The target is ATP synthase subunit delta from the Terrabacteria group.

Target sequence: MPTRSSSTRRFERWRLVGAAAKRYARAIFELAEEEKKVDQWSQRLELVRQILANEQVRQVVRNPSIPTEERVAFVEKLDLPGLGAEGLNLLRLLVSNHRVDQADEIAAEFMSLADEAAGRIRATATTAVELSAADRDGFAKDLSAGIGKDVRLEVSVDPAILGGLVLQIGDRLLDASVAGRLQQLRRQVVTR

Starting minibinder: DAERFARMSPREQIKEQIRTGYPLRASEEAFQRLVARNGDEARELIRDVMPEFGFSEAARRAQ

Structure prediction before any mutation:
């Protein structure tokens, strides 16, 4: 009977990737605060993210047959309005250090830092169907009024909740979904 | 210079690279090598990608 015990090493290496993305986001955020351009940097990060998500761009910047300097030379030509010199330098840095696939994580962490610094509360609403922009804005405004702080609302769609919503604000969870209410009624009726 | 850069912390190095572009800028020779490898396809790719982001050629050329 063979015995094996070597599977745990794979999970330990996995955890280090997130730390690097956080380091980049922290550095960018500190620079943005020093420049008093946090909102501008949010827009720059969105442009960088969109450029690096473009499939034609990815065929160059992720191609192992293209030397790194040539990949950087390519992206330097994508100097879009709104990037500015510093935004273009970030694009160069991510390509040069082979971090093009971490752009989404870096941007998300930057936004988290910006919200924290502004005193905004992050809320996540899960709904069964997509909300209109007007409904999303109205809900965010109602939450802000009720809490007394600015709320940045993110919405995701999960048809499995059947209807209603699940709302997370900070570390608090409110389950007002149809799926959750049916589960609750089941427990009350069956009475174990 | 390179000595001052090497003495910075990793976070300071990231900030300096973003602020200045040192030592990230590619050479024109590197771009010409990319073009030689792929011919006009590389130039056409750049031309085709710029409109997808909604920026006018006139605004870009004013730089």
């Amino acid at each position: 009977m063979p015995t094996r015990s070597s599977s745990t090493r794979r999970f330990e290496r996995w955890r280090l990737v997130g730390a690097a993305a956080k380091r980049y986001a922290r550095a960018i955020f500190e620079l943005a605060e020093e420049e008093k351009k946090v909102d501008q940097w949010s827009q720059r990060l969105e442009l960088v993210r969109q450029i690096l998500a473009n499939e034609q761009v990815r065929q160059v910047v992720r191609n192992p047959s293209i030397p790194t300097e040539e990949r950087v030379a390519f992206v330097e030509k994508l100097d879009l309005p709104g990037l500015g010199a510093e935004g273009l330098n970030l694009l160069r840095l991510l390509v040069s250090n082979h971090r093009v696939d971490q752009a989404d994580e870096i941007a998300a962490e930057f936004m988290s830092l910006a919200d924290e610094a502004a005193g905004r509360i992050r809320a996540t609403a899960t709904t069964a169907v997509e909300l209109s922009a007007a409904d999303r804005d109205g809900f965010a405004k109602d939450l802000s009024a009720g809490i007394g702080k600015d709320v940045r609302l993110e919405v995701s769609v999960d048809p499995a909740i059947l209807g209603g919503l699940v709302l997370q604000i900070g570390d608090r969870l409110l389950d007002a979904s149809v799926a959750g209410r049916l589960q609750q009624l089941r427990r009350q009726v069956v009475t174990r | 210079d390179a000595e001052r850069f090497a003495r910075m912390s990793p976070r300071e190095q990231i900030k300096e690279q973003i602020r200045t572009g040192y030592p990230l800028r590619a050479s024109e020779e590197a771009f010409q090598r990319l073009v030689a490898r792929n011919g006009d396809e590389a130039r056409e790719l750049i031309r085709d990608v710029m409109p997808e982001f909604g920026f006018s050629e006139a605004a870009r050329r004013a730089q």

Every structure here is computed, and each outcome rests on a predicted interface score, not a measured affinity.

## Mutant 1

What happens when the binder takes D to E at position 48 and M to A at position 50?

It scores about level with the starting design, which remains the current lead. The longer E48 reaches a hydrogen bond with target Q56, while A50 gives up methionine's packing against target L78 and L80. The gain and loss may cancel.

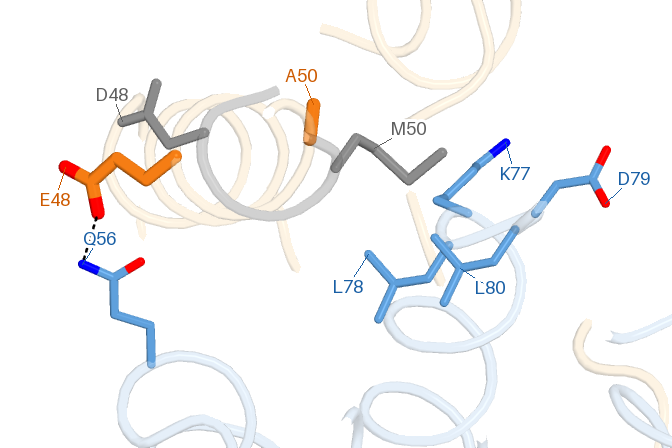
M to A at 50 and D to E at 48 near target Q56, L78 and L80, with old side chains gray, new ones orange and target residues blue. The close-ups each come from a single predicted structure, whose polar contacts are dashed; the description keeps to bonds found in a majority of the models.

## Mutant 2

How do I to F at position 18, L to G at 24 and L to F at 34 fare?

The mutant scores below the current lead. F18 keeps target L31, W41 and L90 but loses E86 and L93. G24, with no side chain, largely leaves target R92 and L93, and binder S27 stops hydrogen bonding to target E69. These losses may outweigh the new contact between F34 and target V60.

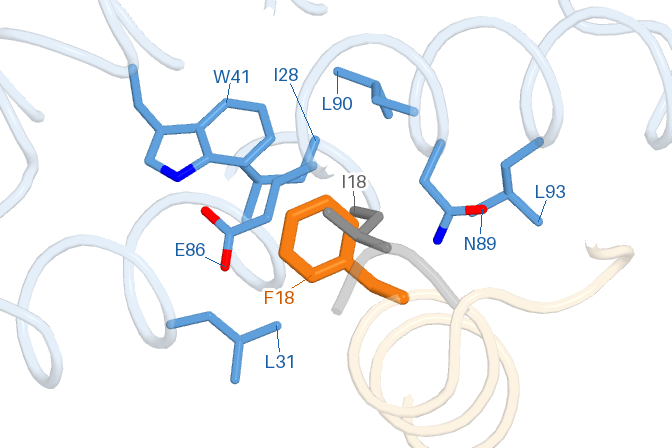
I to F at 18 among target L31, W41, L90 and L93.

## Mutant 3

What about G to F at position 21, L to I at 24 and R to W at 37?

The score falls far below the current lead's, and the binder cannot be placed reliably. In the lead, G21 only grazes target N89, L24 rests on target R92 and L93, and R37 pairs with target E70. Tryptophan cannot form that salt bridge, and a ring at 21 may strain the loop, but the cause is uncertain.

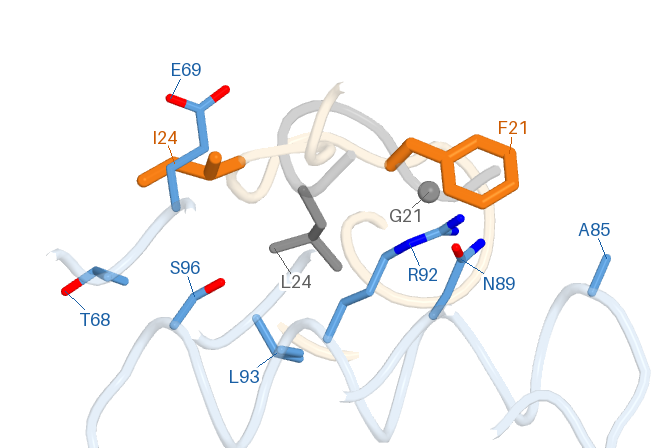
L to I at 24 and G to F at 21 near target N89, R92 and L93.

## Mutant 4

Where do A to Y at position 26 and R to H at 37 leave the design?

Below the current lead. The small A26 nestles against target V72 and A73, its backbone hydrogen bonded to E76. Y26 lies against target E76 and K77 instead, hydrogen bonding to K77, perhaps because it is too large for the original spot. The shorter, mostly neutral H37 loses the salt bridge to target E70.

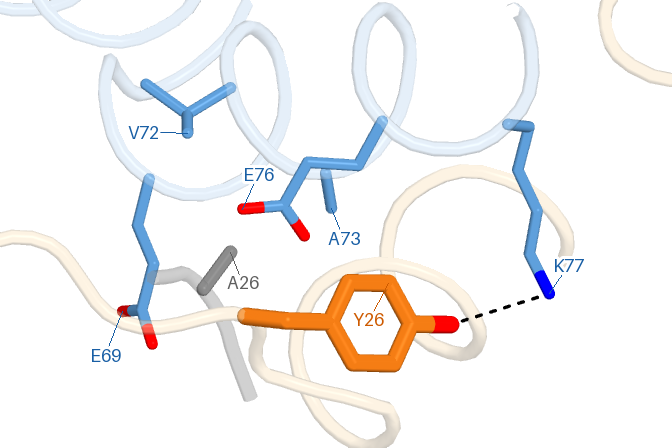
A to Y at 26 beside target V72, A73, E76 and K77.

## Mutant 5

What comes of I to K at position 18 with A to K at 30?

This pair scores far below the current lead, with no dependable model of the complex. I18 normally sits among target L31, W41, L90 and L93, where burying a charge would probably be costly. A30 lies against target E69 and E70, which could attract lysine but may leave it little room.

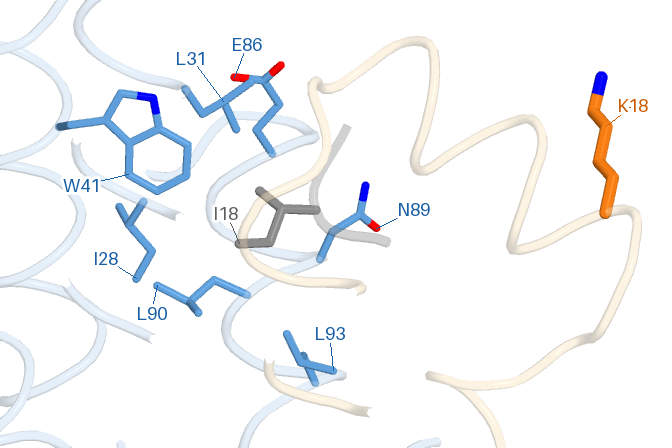
I to K at 18, laid onto the earlier design's pose, among target L31, W41, L90 and L93.

## Mutant 6

How does the binder respond to G to H at position 21 and L to N at 34?

It scores far below the current lead, and its placement is uncertain. Polar asparagine seems a poor substitute for L34 against target I66 and F74. The loop near target N89 may also depend on G21, since glycine permits backbone angles that other residues resist.

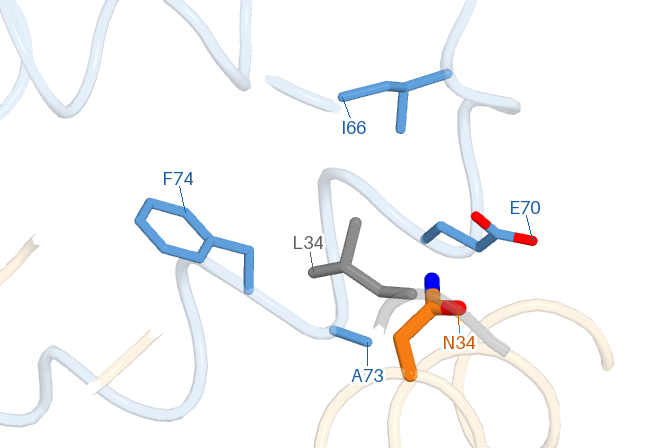
L to N at 34, laid onto the earlier design's pose, near target I66, E70 and F74.

## Mutant 7

What follows from L to F at position 34 and M to Y at 50?

The mutant scores above the current lead and replaces it, so both changes carry forward. F34 keeps leucine's contacts with target I66, E70 and F74 and extends to V60. Where M50 touched target L78 and L80, Y50 lies against F74, K77 and L78 and hydrogen bonds to the F74 backbone. Both rings plausibly cover this hydrophobic surface more fully, though neither is tested alone.

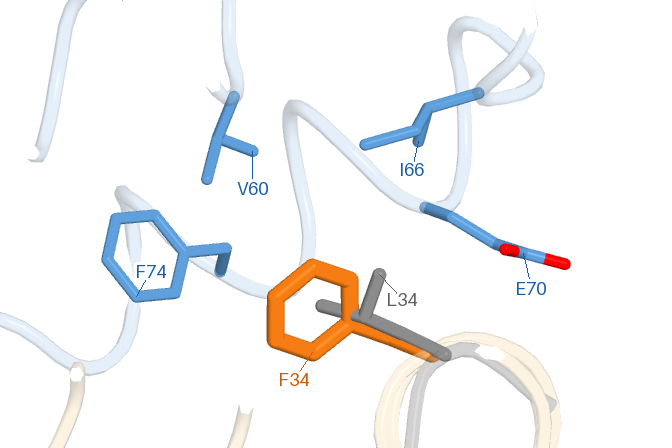
L to F at 34 against target V60, I66, E70 and F74.

## Mutant 8

What is the effect of I to R at position 46 and G to S at 54?

Together they score below the current lead. I46 only brushes target F74, whereas R46 packs against target L78, but binder Y50 loses its hydrogen bond to the target backbone. Arginine may disturb that neighbor and is also near the positive target K77. Position 54 makes no lasting contact either way.

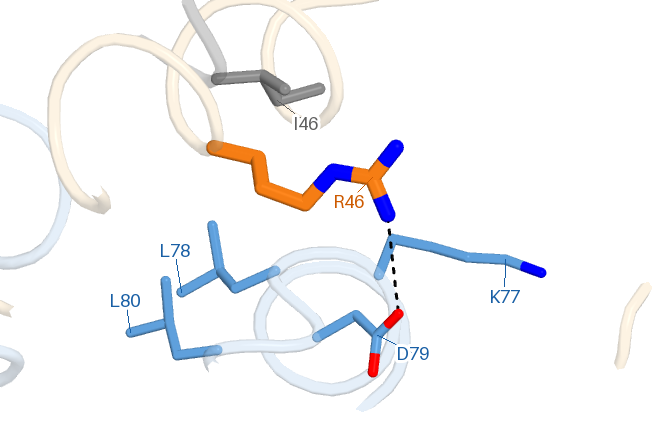
I to R at 46 near target K77, L78 and D79, with the old binder laid onto the new pose.

## Mutant 9

How about K to R at position 15, Q to F at 17 and R to I at 33?

These score far below the current lead and yield no trustworthy pose. In the lead, K15 forms salt bridges with target E30 and E34, Q17 touches target L93, and R33 pairs with target E69 and E70. Arginine preserves the charge at 15, so the lost charge at 33 or the ring at 17 seem likelier causes.

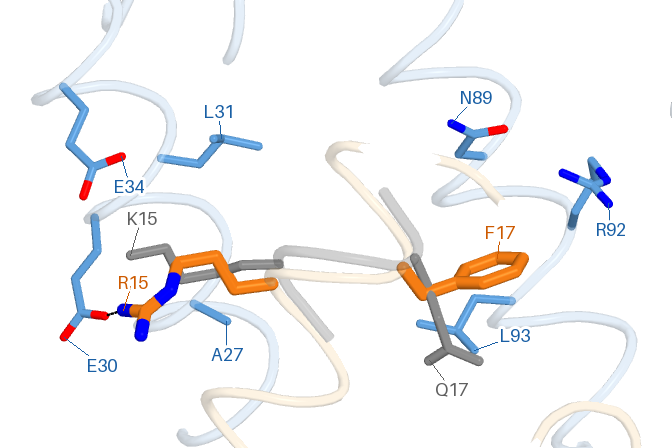
K to R at 15 and Q to F at 17 near target E30, E34 and L93.

## Mutant 10

What do F to A at position 31, R to H at 33 and Y to F at 50 do?

They put the score far below the current lead's. A31 loses most of the ring's contact with target A73 and K77. H33 still touches target E70 but forms no salt bridges. F50, lacking a hydroxyl, drops the backbone hydrogen bond and shifts toward target I51 and L80. Binder F34 also leaves target V60 and I66, suggesting a wider loosening.

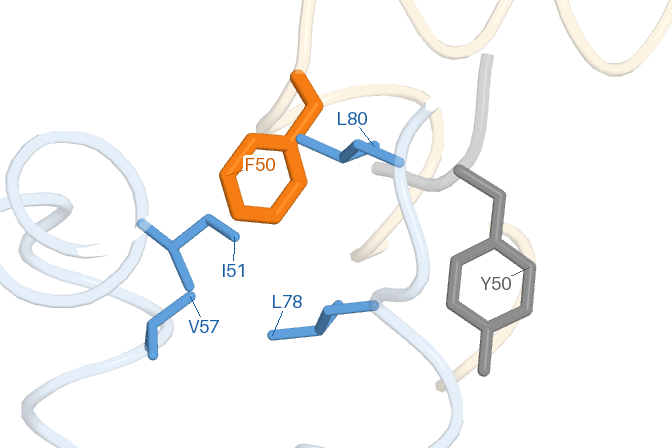
Y to F at 50 near target I51, L78 and L80, with the old binder laid onto the new pose.

## Mutant 11

How do E to Q at position 28 and F to I at 34 compare?

The current lead scores above them. Neutral Q28 loses the salt bridge to target K77. I34 keeps only target E70, apparently lacking the reach or shape to meet V60, I66 and F74.

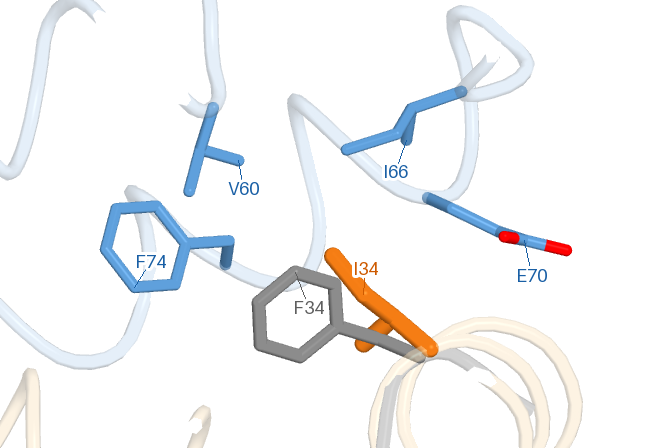
F to I at 34 near target V60, I66, E70 and F74.

## Mutant 12

What results from R to Y at position 25, A to N at 26 and V to T at 49?

A score below the current lead's. Y25 removes a positive charge near target R92, but also most of the packing there. N26 hydrogen bonds to the target E69 backbone while giving up A73 and E76. T49 only skims target Q56, which valine packed against. Looser packing may be the common cost.

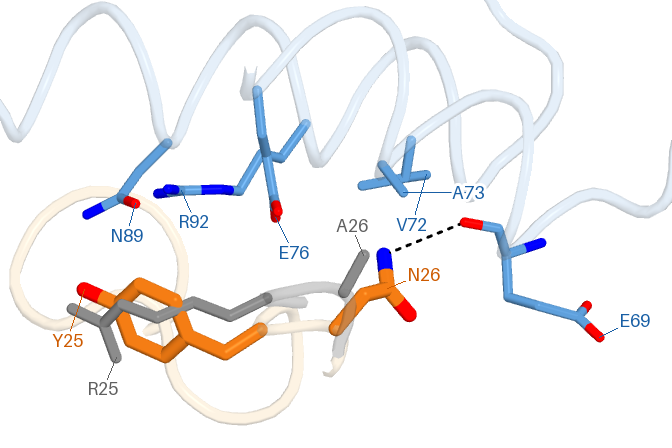
A to N at 26 and R to Y at 25 near target E69, V72, E76 and R92.

## Mutant 13

What happens with F to W at position 31, E to R at 41 and P to V at 51?

Scoring above the current lead, this mutant takes over with all three changes. The broader W31 keeps target A73 and K77 and adds F74. Binder I46 now packs against target K77 and L78, though binder E28 loses its salt bridge to K77. Positions 41 and 51 make no stable contact before or after, but could act through overall charge or helix shape, so tryptophan cannot take sole credit.

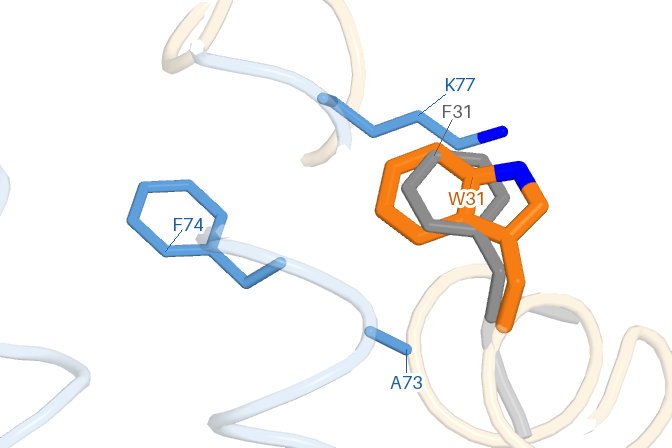
F to W at 31 against target A73, F74 and K77.

## Mutant 14

Where do R to Q at position 11, F to G at 34 and R to Y at 37 land?

They land below the current lead. Q11 removes a like charge beside target R26 and hydrogen bonds to target E30. That is probably outweighed as G34 abandons target V60, I66 and F74 and Y37 loses the salt bridge to target E70.

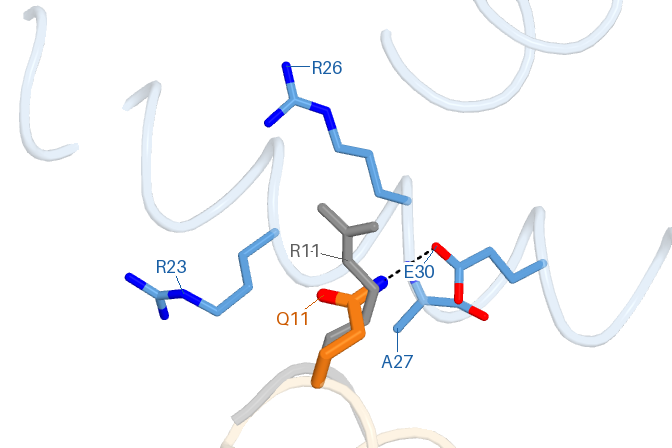
R to Q at 11 near target R26, A27 and E30.

## Mutant 15

What about N to Y at position 38 with I to A at 46?

This mutant scores below the current lead. Y38 reaches target I66, where asparagine had no lasting contact. A46, however, is too short to keep isoleucine's packing against target F74, K77 and L78, which may matter more.

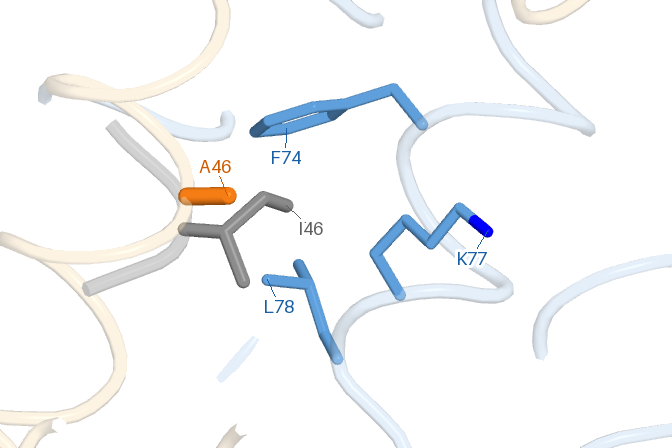
I to A at 46 near target F74, K77 and L78.

## The overall best

Mutant 13 is the best design, scoring far above the start with a confidently predicted interface. It carries F34 and Y50 from mutant 7, plus W31, R41 and V51.

Final sequence: DAERFARMSPREQIKEQIRTGYPLRASEEAWQRFVARNGDRARELIRDVYVEFGFSEAARRAQ

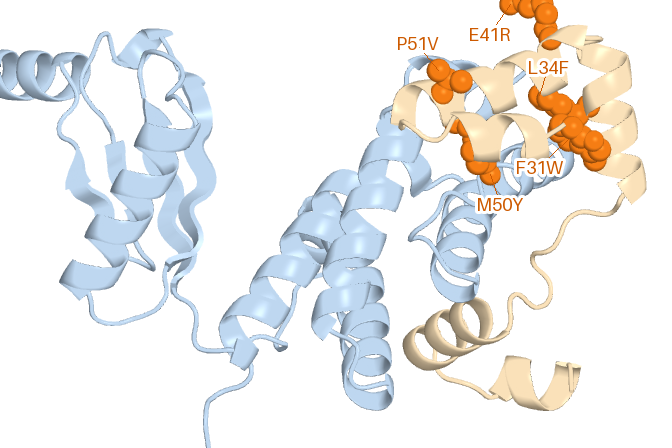
The final complex, with the target pale blue, the binder pale orange and side chains that differ from the start as orange spheres.

## What this target wants

The predictions favor large hydrophobic side chains around target F74 and L78: binder W31, F34 and I46, plus Y50, which in the final model hydrogen bonds to the backbone of target K77 and D79. Binder F53 and F55 extend this surface to target L80. On the other side, they favor aliphatic binder I18 against target L31, W41, L90 and L93, and a loop that keeps G21, L24 and a small A26.

Positive side chains suit the acidic patches, with binder K15 and R19 facing target E30 and E34, and binder R33 and R37 facing target E69 and E70.

The predictions disfavor charge at binder position 18, bulk at 21 or 26, small side chains at 31, 34 or 46, polar ones at 34, and loss of arginine at 33 or 37. Because every mutant combines changes, these preferences are inferences about each position.